# Fitting a Helical Minibinder to a Mostly Uncharged Helical Surface

A protein surface with few charges offers a binder little to grip by electrostatics. Affinity has to come from side chains that fit closely against aliphatic and aromatic groups, while the polar groups scattered among them still need partners. The target here, the bacteriocin immunity protein from Pediococcus stilesii, poses this problem. Proteins of this family protect bacteria from bacteriocins, the antimicrobial peptides that they or their neighbors release.

Target sequence: MSIKQYHEREQQLLQTINTILTKNISADERAILKNAQEELMRSVYFPSVTGELQGALTPLAVGGHLSKDVADLYTLLLNPQLMNHHLGEGIIMSWGNLFK

Starting binder, a minibinder of 69 residues: SPAYIDSLAKRLRRVLKRRGLEDKAKEIVRRFRKKAEKVSKERAENAINILEKIEDPFQILRFLRAFLQ

Predicted complex (target, then binder):
């Protein structure tokens, strides 16, 4: 994954998180999303941010406690194109298509 | 067993077959049925709804591990 491609995906994820944070979500969801937002703003390594975000949301997902918008984000984080960049260094171009 | 659990188990087996995990399906479905008896219908259905949206078999197994604990 090139640094240019991470930058575009970081902006798309940050925009999505910012939008969700304007909605009525649980305190647990808000804390998790606020942490990811802060990491993105500090330029934390993008695969670490997405991996941590997925890991933090999984207990809420299995418990049935995700709001609709957070569940949609969680599903996108689980998409193979998004997750394969964490396991390899291939080009990940799917974020823009998944959000359309 | 409740009819809704049978229905959810069929959906799970279909997900596993579709993503190349049929060799693991018997044991996974057995564990799913036991877990589904211990959680609400809504939680079991939600788990299957999520699993149906996952394309990567590695992520399917990872989610199942978390749910089946």
């Amino acid at each position: 994954m090139s640094i240019k491609q991470y930058h575009e995906r970081e902006q798309q994820l940050l925009q999505t998180i910012n939008t969700i944070l304007t909605k009525n979500i649980s305190a647990d969801e808000r804390a998790i999303l606020k942490n990811a937002q802060e990491e993105l703003m500090r330029s934390v390594y993008f695969p670490s941010v997405t991996g941590e975000l997925q890991g933090a949301l999984t207990p809420l997902a299995v418990g049935g406690h995700l709001s609709k918008d957070v569940a949609d984000l969680y599903t996108l984080l689980l998409n193979p194109q998004l997750m394969n960049h964490h396991l390899g260094e291939g080009i990940i171009m799917s974020w823009g298509n998944l959000f359309k | 067993s409740p009819a809704y659990i049978d229905s959810l188990a069929k959906r799970l087996r279909r997900v596993l077959k579709r993503r190349g995990l049929e060799d693991k399906a018997k044991e996974i479905v057995r564990r799913f049925r036991k877990k589904a008896e211990k959680v609400s219908k809504e939680r079991a259905e939600n788990a299957i709804n999520i699993l149906e949206k996952i394309e990567d078999p590695f992520q399917i197994l990872r989610f199942l591990r978390a749910f089946l604990q």

The site is built mainly from target helices. Ala61, Val62 and Gly63 form one small, smooth stretch; Tyr74, Thr75 and Leu78 form another; Asn79, Pro80, Gln81 and Leu82 follow, and Gln54 adds an amide at the edge. The binder approaches with helix 3, a short loop and helix 4. From helix 3, Arg43 lies against Gly63, Asn46 hydrogen-bonds to the backbone of Ala61, Ile50 touches Ala61, and Lys53 covers Thr75. In the loop, Ile54 meets Leu78 and Asp56 meets Pro80. From helix 4, Gln59 hydrogen-bonds to Gln54, Phe63 contacts Val62 and Tyr74, and Phe67 contacts Val62.

The effects on binding described here are estimates from modeled structures, and none has been tested in the laboratory. Each step changes the best design so far, called the parent.

## The aliphatic contacts and the amide at the edge

The first step makes the mutation Ile54 to Phe in the binder's loop. It is predicted to weaken binding severely, and the parent is kept. In the parent, Ile54 rests against target Leu78. With Phe the model finds no placement it can trust, so no new contacts can be read. The likely problem is size: a bulky aromatic ring may not fit where a branched aliphatic chain did.

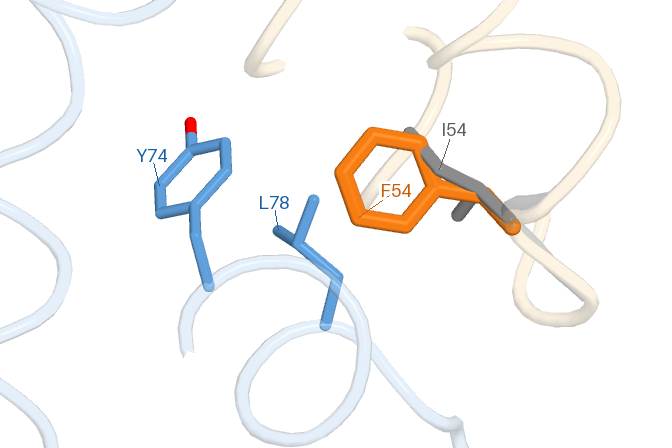
Close-up of Ile54 to Phe laid onto the parent's pose, with the old side chain in gray, the new one in orange, and target residues Tyr74 and Leu78 in blue. Throughout, dashed lines are the polar contacts of just the one model drawn; a bond that most other predictions lack is treated as absent in the text.

The next step turns to helix 3, with Ile50 to Val. Predicted affinity decreases greatly, and the parent stays. Ile50 touches target Ala61, a small residue that leaves room for a side chain to reach in. Val is one carbon shorter, and the model loses its confident placement of the binder. A plausible reading is that the lost reach matters here.

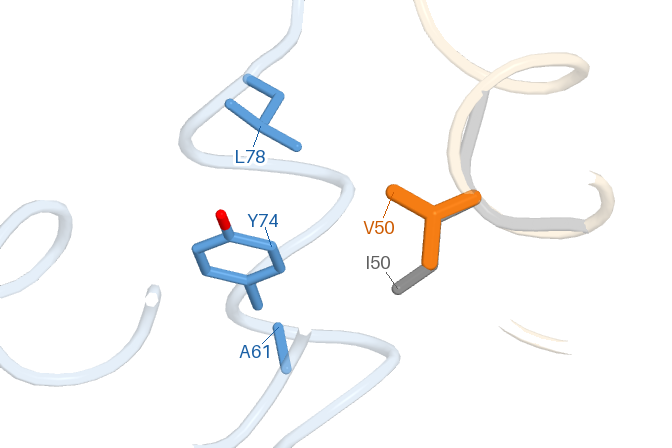
Close-up of Ile50 to Val laid onto the parent's pose, near target residues Ala61, Tyr74 and Leu78.

On helix 4, Gln59 to Ile is the following mutation. It is predicted to be highly damaging and is not carried forward. The parent's Gln59 hydrogen-bonds to target Gln54, one amide meeting another. Ile is greasy and cannot form that bond, which probably leaves Gln54 without its partner; the modeled complex no longer has a dependable arrangement.

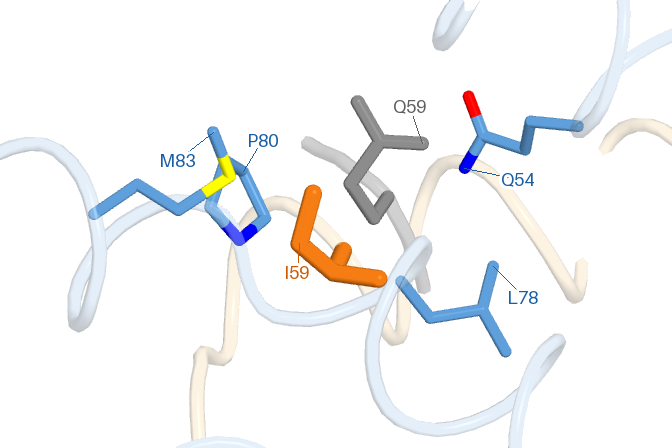
Close-up of Gln59 to Ile, near target residues Gln54, Leu78, Pro80 and Met83.

Two mutations then arrive together: Ile50 to Pro on helix 3 and Phe67 to Thr on helix 4. The pair is predicted to destabilize the complex strongly, so the parent remains. Ile50 had touched Ala61 and Phe67 had covered Val62, but no reliable contacts replace them. Pro tends to disrupt a helix, and Thr is much smaller than Phe, so either change could hurt. The step cannot say how the loss divides between them.

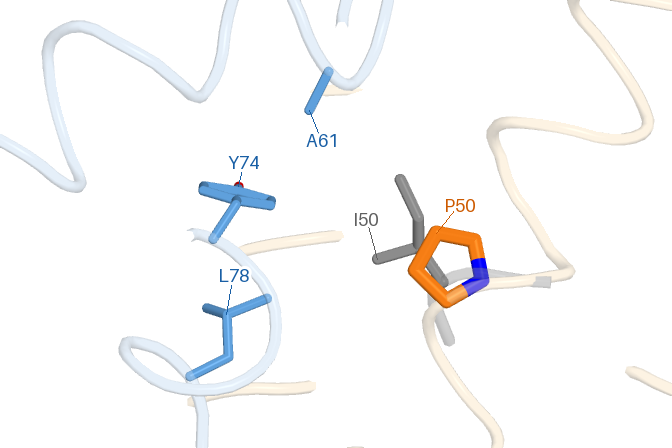
Close-up of Ile50 to Pro laid onto the parent's pose, near target residues Ala61, Tyr74 and Leu78.

Another pair combines Ile50 to Val with Gln59 to Val. Binding is again predicted to weaken drastically, and the design is set aside. The mutations remove the longer aliphatic chain facing Ala61 and the amide facing Gln54, and the binder's position becomes uncertain. Ile50 to Val was already costly alone, so this result does not show how much the second mutation adds.

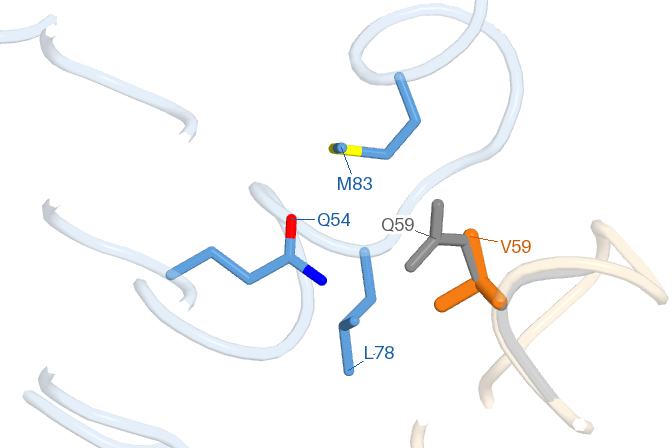
Close-up of Gln59 to Val laid onto the parent's pose, near target residues Gln54, Leu78 and Met83.

## The loop and the middle of helix 3

Asp56 to Leu exchanges a charged loop residue for an aliphatic one. It is predicted to weaken binding, though not as drastically as the steps before it, and the parent stands. Both Asp56 and Leu56 rest against target Pro80, so the contacts do not explain the loss.

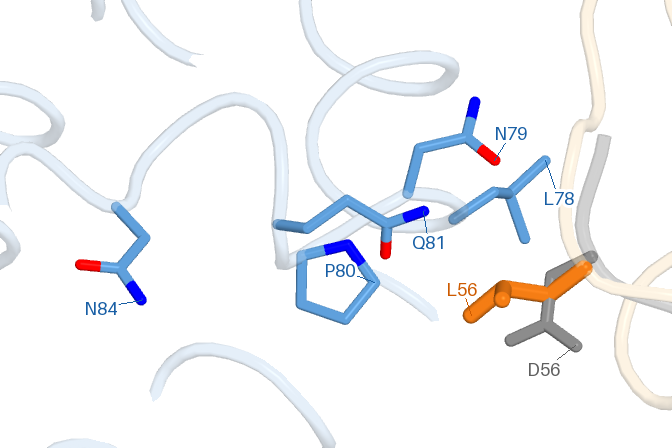
Close-up of Asp56 to Leu, near target residues Leu78, Asn79, Pro80, Gln81 and Asn84.

The next mutation enlarges the helix 3 contact: Ile50 to Phe. It is predicted to be tolerated, leaving affinity about where it was, and the parent is retained. Phe50 keeps the contact with Ala61 and adds Ala71 and Tyr74, while the binder shifts in its site. The wider contact brings no net gain, perhaps because the shift costs as much as the added aromatic surface provides.

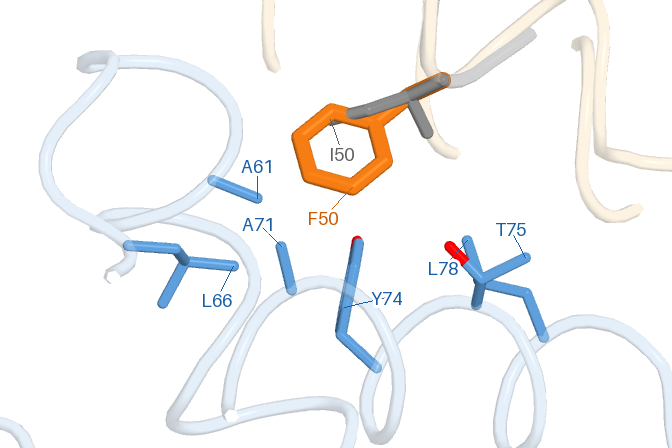
Close-up of Ile50 to Phe, near target residues Ala61, Leu66, Ala71, Tyr74, Thr75 and Leu78.

Back on helix 4, Gln59 to Asp replaces the neutral amide with a shorter, negatively charged acid. Predicted affinity falls steeply, and the mutation is dropped. The hydrogen bond to target Gln54 can no longer be counted on, because the model does not place the complex with confidence. A negative charge beside largely uncharged surface is a likely liability.

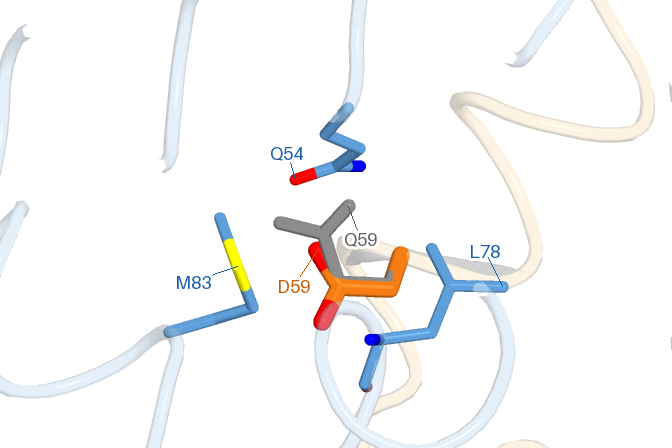
Close-up of Gln59 to Asp laid onto the parent's pose, near target residues Gln54, Leu78 and Met83.

In the loop, Ile54 to Val trims one carbon from the side chain that faces Leu78. The mutation is predicted to strengthen binding, and the new design becomes the parent. Val54 still rests against Leu78, although the binder as a whole moves. Since Phe failed at this position, the likely lesson is that space is limited and a compact aliphatic side chain suits it.

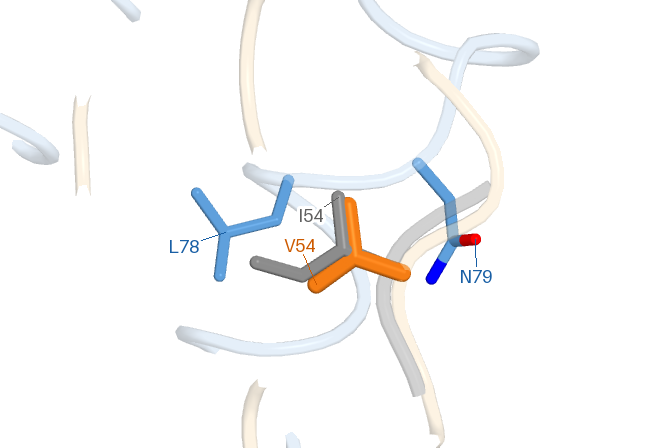
Close-up of Ile54 to Val, with the old binder laid onto the new pose, near target residues Leu78 and Asn79.

## Helix 4, facing toward and away from the target

Leu61 to Tyr changes a helix 4 residue that has no lasting contact with the target. It is predicted to weaken binding, and the parent is kept. Tyr61 gains no lasting contact either, yet the binder's placement shifts. The contacts leave the loss unexplained.

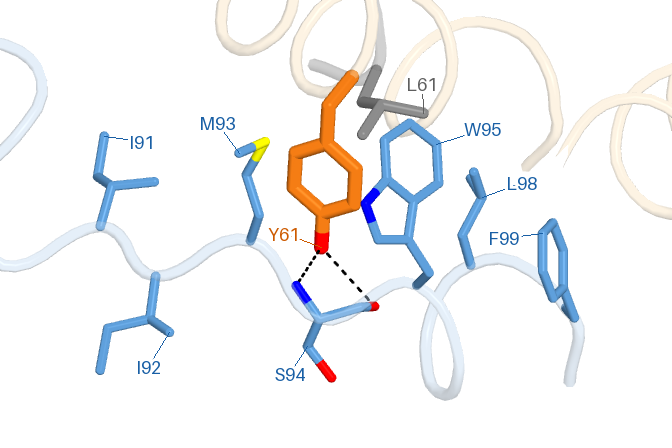
Close-up of Leu61 to Tyr, near target residues Ile91, Ile92, Met93, Ser94, Trp95, Leu98 and Phe99.

Phe58 to Glu, also on helix 4, puts a charge in place of an aromatic ring. The complex is predicted to be strongly destabilized, and the parent does not change. Neither residue touches the target steadily, but the binder moves: Asn46 trades its hydrogen bond to the backbone of Ala61 for one to the backbone of Gly64, which it also touches, and Ile50 reaches Tyr74. These new contacts evidently do not compensate. Phe58 may instead help hold the binder itself together, a role a charged side chain would fill poorly.

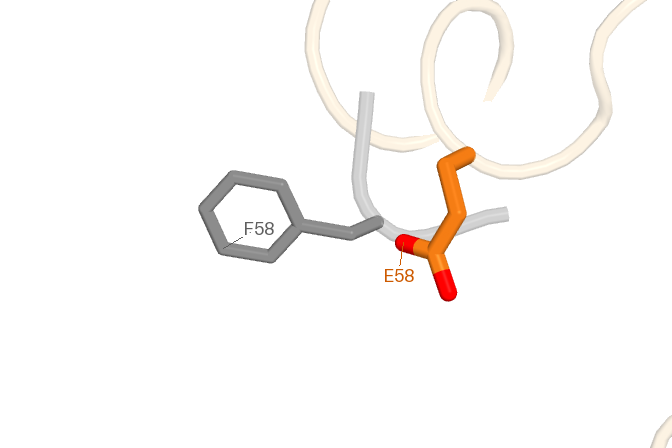
Close-up of Phe58 to Glu, with the old binder laid onto the new pose and no target residue close enough to be drawn.

Gln59 to Arg tests a long, positively charged side chain at the amide position. It is predicted to be severely damaging, so the parent stays. In this parent Gln59 both hydrogen-bonds to Gln54 and lies against Leu78. With Arg, no trustworthy arrangement emerges. Arg is able to hydrogen-bond, so its charge and bulk are the more probable difficulty.

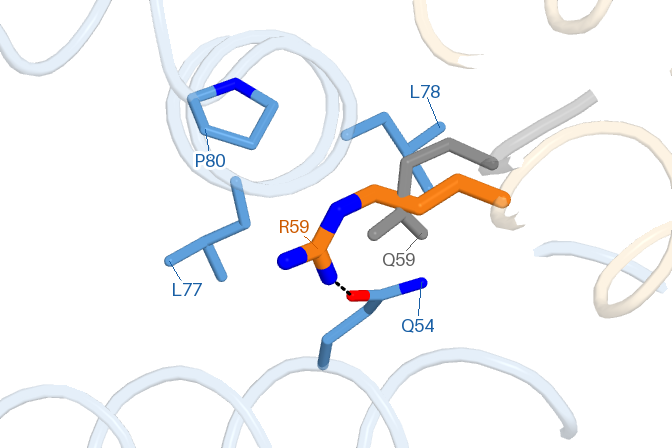
Close-up of Gln59 to Arg, near target residues Gln54, Leu77, Leu78 and Pro80.

## The glycine edge, the aromatic contact and the loop

Two mutations come together next: Arg43 to Gln on helix 3 and Arg62 to Lys on helix 4. Predicted affinity increases, and the pair enters the parent. Gln43 preserves what Arg43 did, with its side chain hydrogen-bonding to the backbone of Val62 and lying against Gly63. Position 62 only grazes Gln54 before and after. The binder shifts, but the unchanged contacts do not account for the gain, and the step does not show which mutation supplies it.

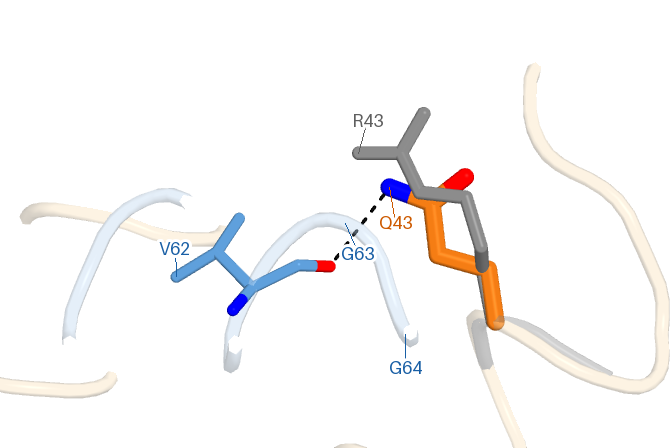
Close-up of Arg43 to Gln, with the old binder laid onto the new pose, near target residues Val62, Gly63 and Gly64.

Phe63 to Trp enlarges an aromatic side chain on helix 4. It is predicted to weaken binding, and the parent is retained. On paper Trp63 does more: it keeps Val62 and Tyr74, adds Ala61 and Leu78, and hydrogen-bonds to Tyr74. However, the binder shifts and Gln59 loses its contact with Leu78. The larger ring system may crowd its neighbors, so that new contacts come at the expense of the overall fit.

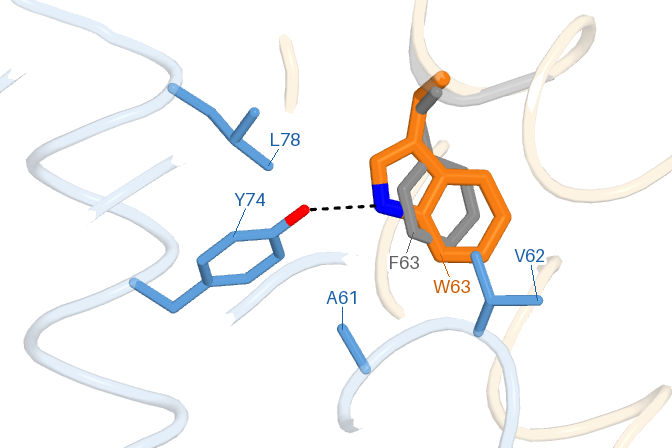
Close-up of Phe63 to Trp, near target residues Ala61, Val62, Tyr74 and Leu78.

In the loop, Glu55 to Tyr replaces an acid with an aromatic residue. It is predicted to be advantageous and joins the parent. Residue 55 hydrogen-bonds to Asn79 through its own backbone, so that bond survives the change of side chain. What is new is Tyr55 resting against Leu82, a hydrophobic contact that plausibly accounts for the improvement.

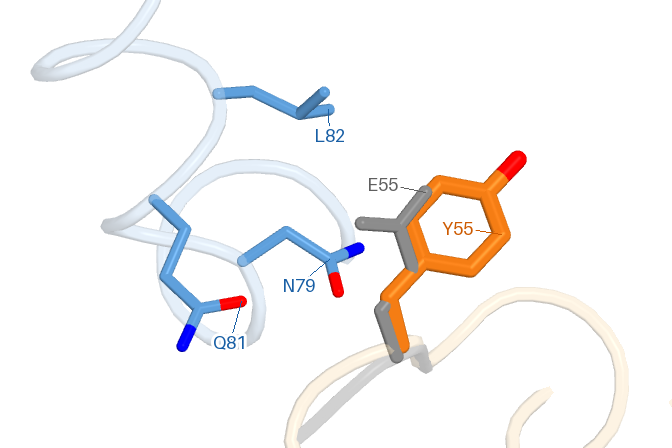
Close-up of Glu55 to Tyr, near target residues Asn79, Gln81 and Leu82.

## The amide revisited and the outer positions

Gln59 to Asn keeps the amide but shortens the side chain by one carbon. The mutation is predicted to stabilize the complex, and it is carried forward. Asn59 still hydrogen-bonds to Gln54 and touches Leu78, and its side chain now also hydrogen-bonds to the backbone of Leu78. Elsewhere, Asn46 hydrogen-bonds to the backbone of Ala61, while Ile50 loses contact with Tyr74. The additional polar contact is a reasonable source of the gain.

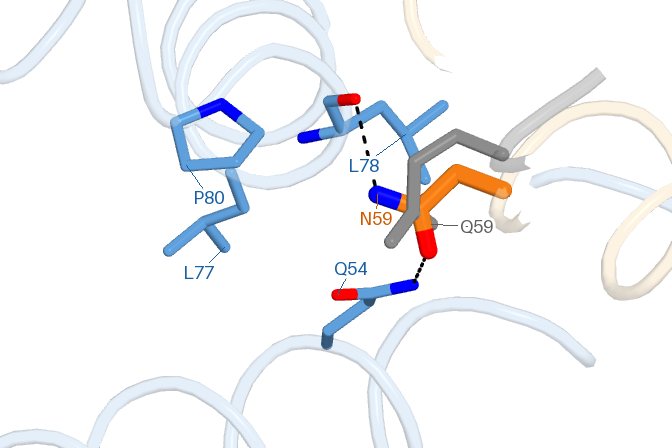
Close-up of Gln59 to Asn, near target residues Gln54, Leu77, Leu78 and Pro80.

Lys41 to Glu on helix 3 is then paired with Tyr55 to Glu in the loop. Together they are predicted to weaken binding greatly, and the parent is unchanged. Glu55 keeps the backbone hydrogen bond to Asn79 and gains one to Gln81, but Tyr55's contacts with Asn79 and Leu82 disappear. Position 41 has no lasting target contact in either form. Losing the aromatic surface probably contributes, but the pair alone cannot apportion the damage.

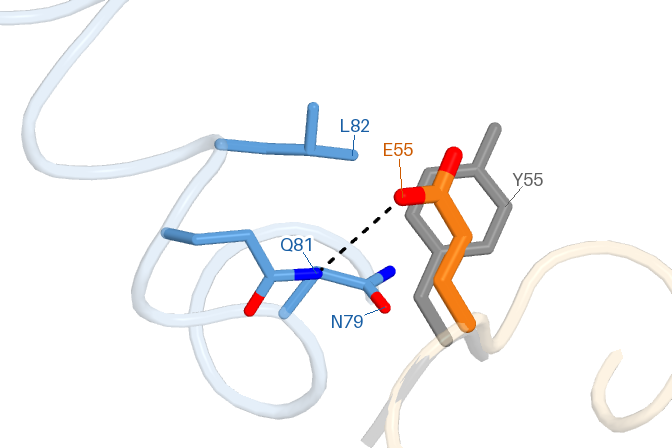
Close-up of Tyr55 to Glu, from the design that also carries Lys41 to Glu, near target residues Asn79, Gln81 and Leu82.

Tyr55 to Glu is next made alone. It is predicted to weaken binding, less severely than the pair, and the parent stays. The backbone hydrogen bond to Asn79 persists, but the side-chain contacts with Asn79 and Leu82 are gone, which supports the value of an aromatic ring here. The pair's extra loss therefore appears when Glu41 is present, though the contacts at position 41 do not show why.

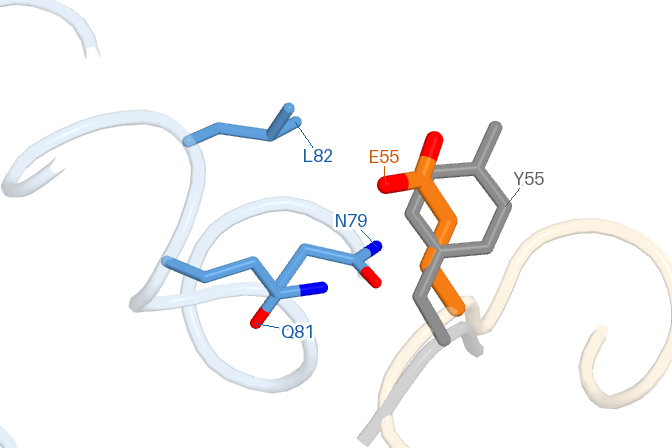
Close-up of Tyr55 to Glu as a single mutation, near target residues Asn79, Gln81 and Leu82.

Another pair joins Lys53 to Arg on helix 3 with Leu68 to Phe on helix 4. Predicted affinity is essentially unchanged, and the parent is kept. Arg53 retains the contact with Thr75 and the backbone hydrogen bond to Asn79, then adds a salt bridge with Asp72 and a contact with Phe99. Residue 68 has no lasting target contact before or after. The extra contacts bring no overall benefit, and the pair leaves open whether one mutation offsets the other.

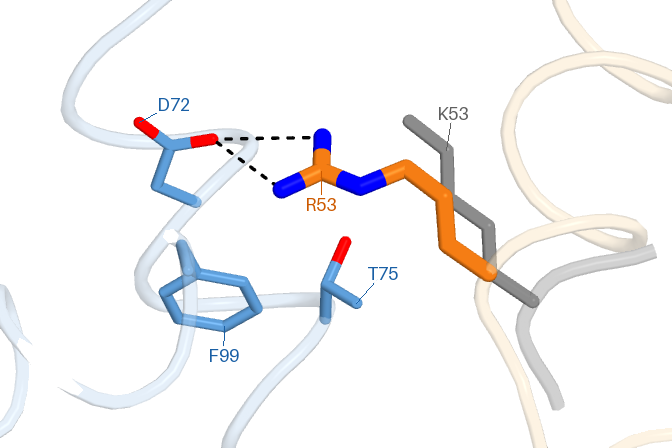
Close-up of Lys53 to Arg, near target residues Asp72, Thr75 and Phe99.

## The assembled interface

The best design is the parent that stands after these steps. It carries Gln43, Val54, Tyr55, Asn59 and Lys62, and is predicted to bind far more strongly than the starting binder.

Final binder sequence: SPAYIDSLAKRLRRVLKRRGLEDKAKEIVRRFRKKAEKVSKEQAENAINILEKVYDPFNILKFLRAFLQ

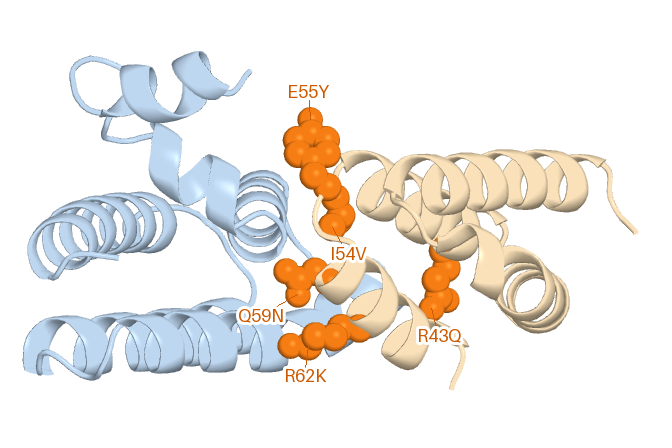
The whole final complex, with the target in pale blue, the binder in pale orange, and the side chains that differ from the start shown as orange spheres.

## What this target wants from a binder

The predictions favor a close, largely uncharged fit in which a few polar side chains have definite partners. At position 59, facing Gln54 and Leu78, a neutral amide is the clearest need. Asn is preferred to Gln, while Ile, Asp and Arg all fare badly; Val fails too, but only in company with a costly change at position 50.

Hydrophobic positions differ in the size they accept. Position 54, against Leu78, favors compact Val over Ile and rejects Phe. Position 50, against Ala61, needs more reach: Ile serves well, Phe is tolerated, and Val is too short. Pro is best avoided in this helix, though it was tried only alongside the loss of Phe67. At position 63, which meets Ala61, Val62 and Tyr74, Phe is favored over the larger Trp. Phe67 covers Val62 and is sensibly kept, although its own contribution is not isolated.

At position 55, an aromatic Tyr against Asn79 and Leu82 is favored over Glu, while the backbone hydrogen bond to Asn79 persists with either. Asp56 near Pro80 is better left in place than changed to Leu. Gln43 and Asn46 supply side-chain hydrogen bonds to the backbone of Val62 and Ala61; Gln43 came with Lys62, so its share of the gain is uncertain, and Asn46 was never varied. Lys53 is adequate, with no demonstrated benefit from Arg.

Residues that do not touch the target also deserve care, since changing Phe58 to Glu or Leu61 to Tyr is predicted to be harmful. Above all, a longer list of contacts is not a reliable guide: Trp63 gains contacts yet is predicted to weaken binding, and Phe50 gains them without improving it.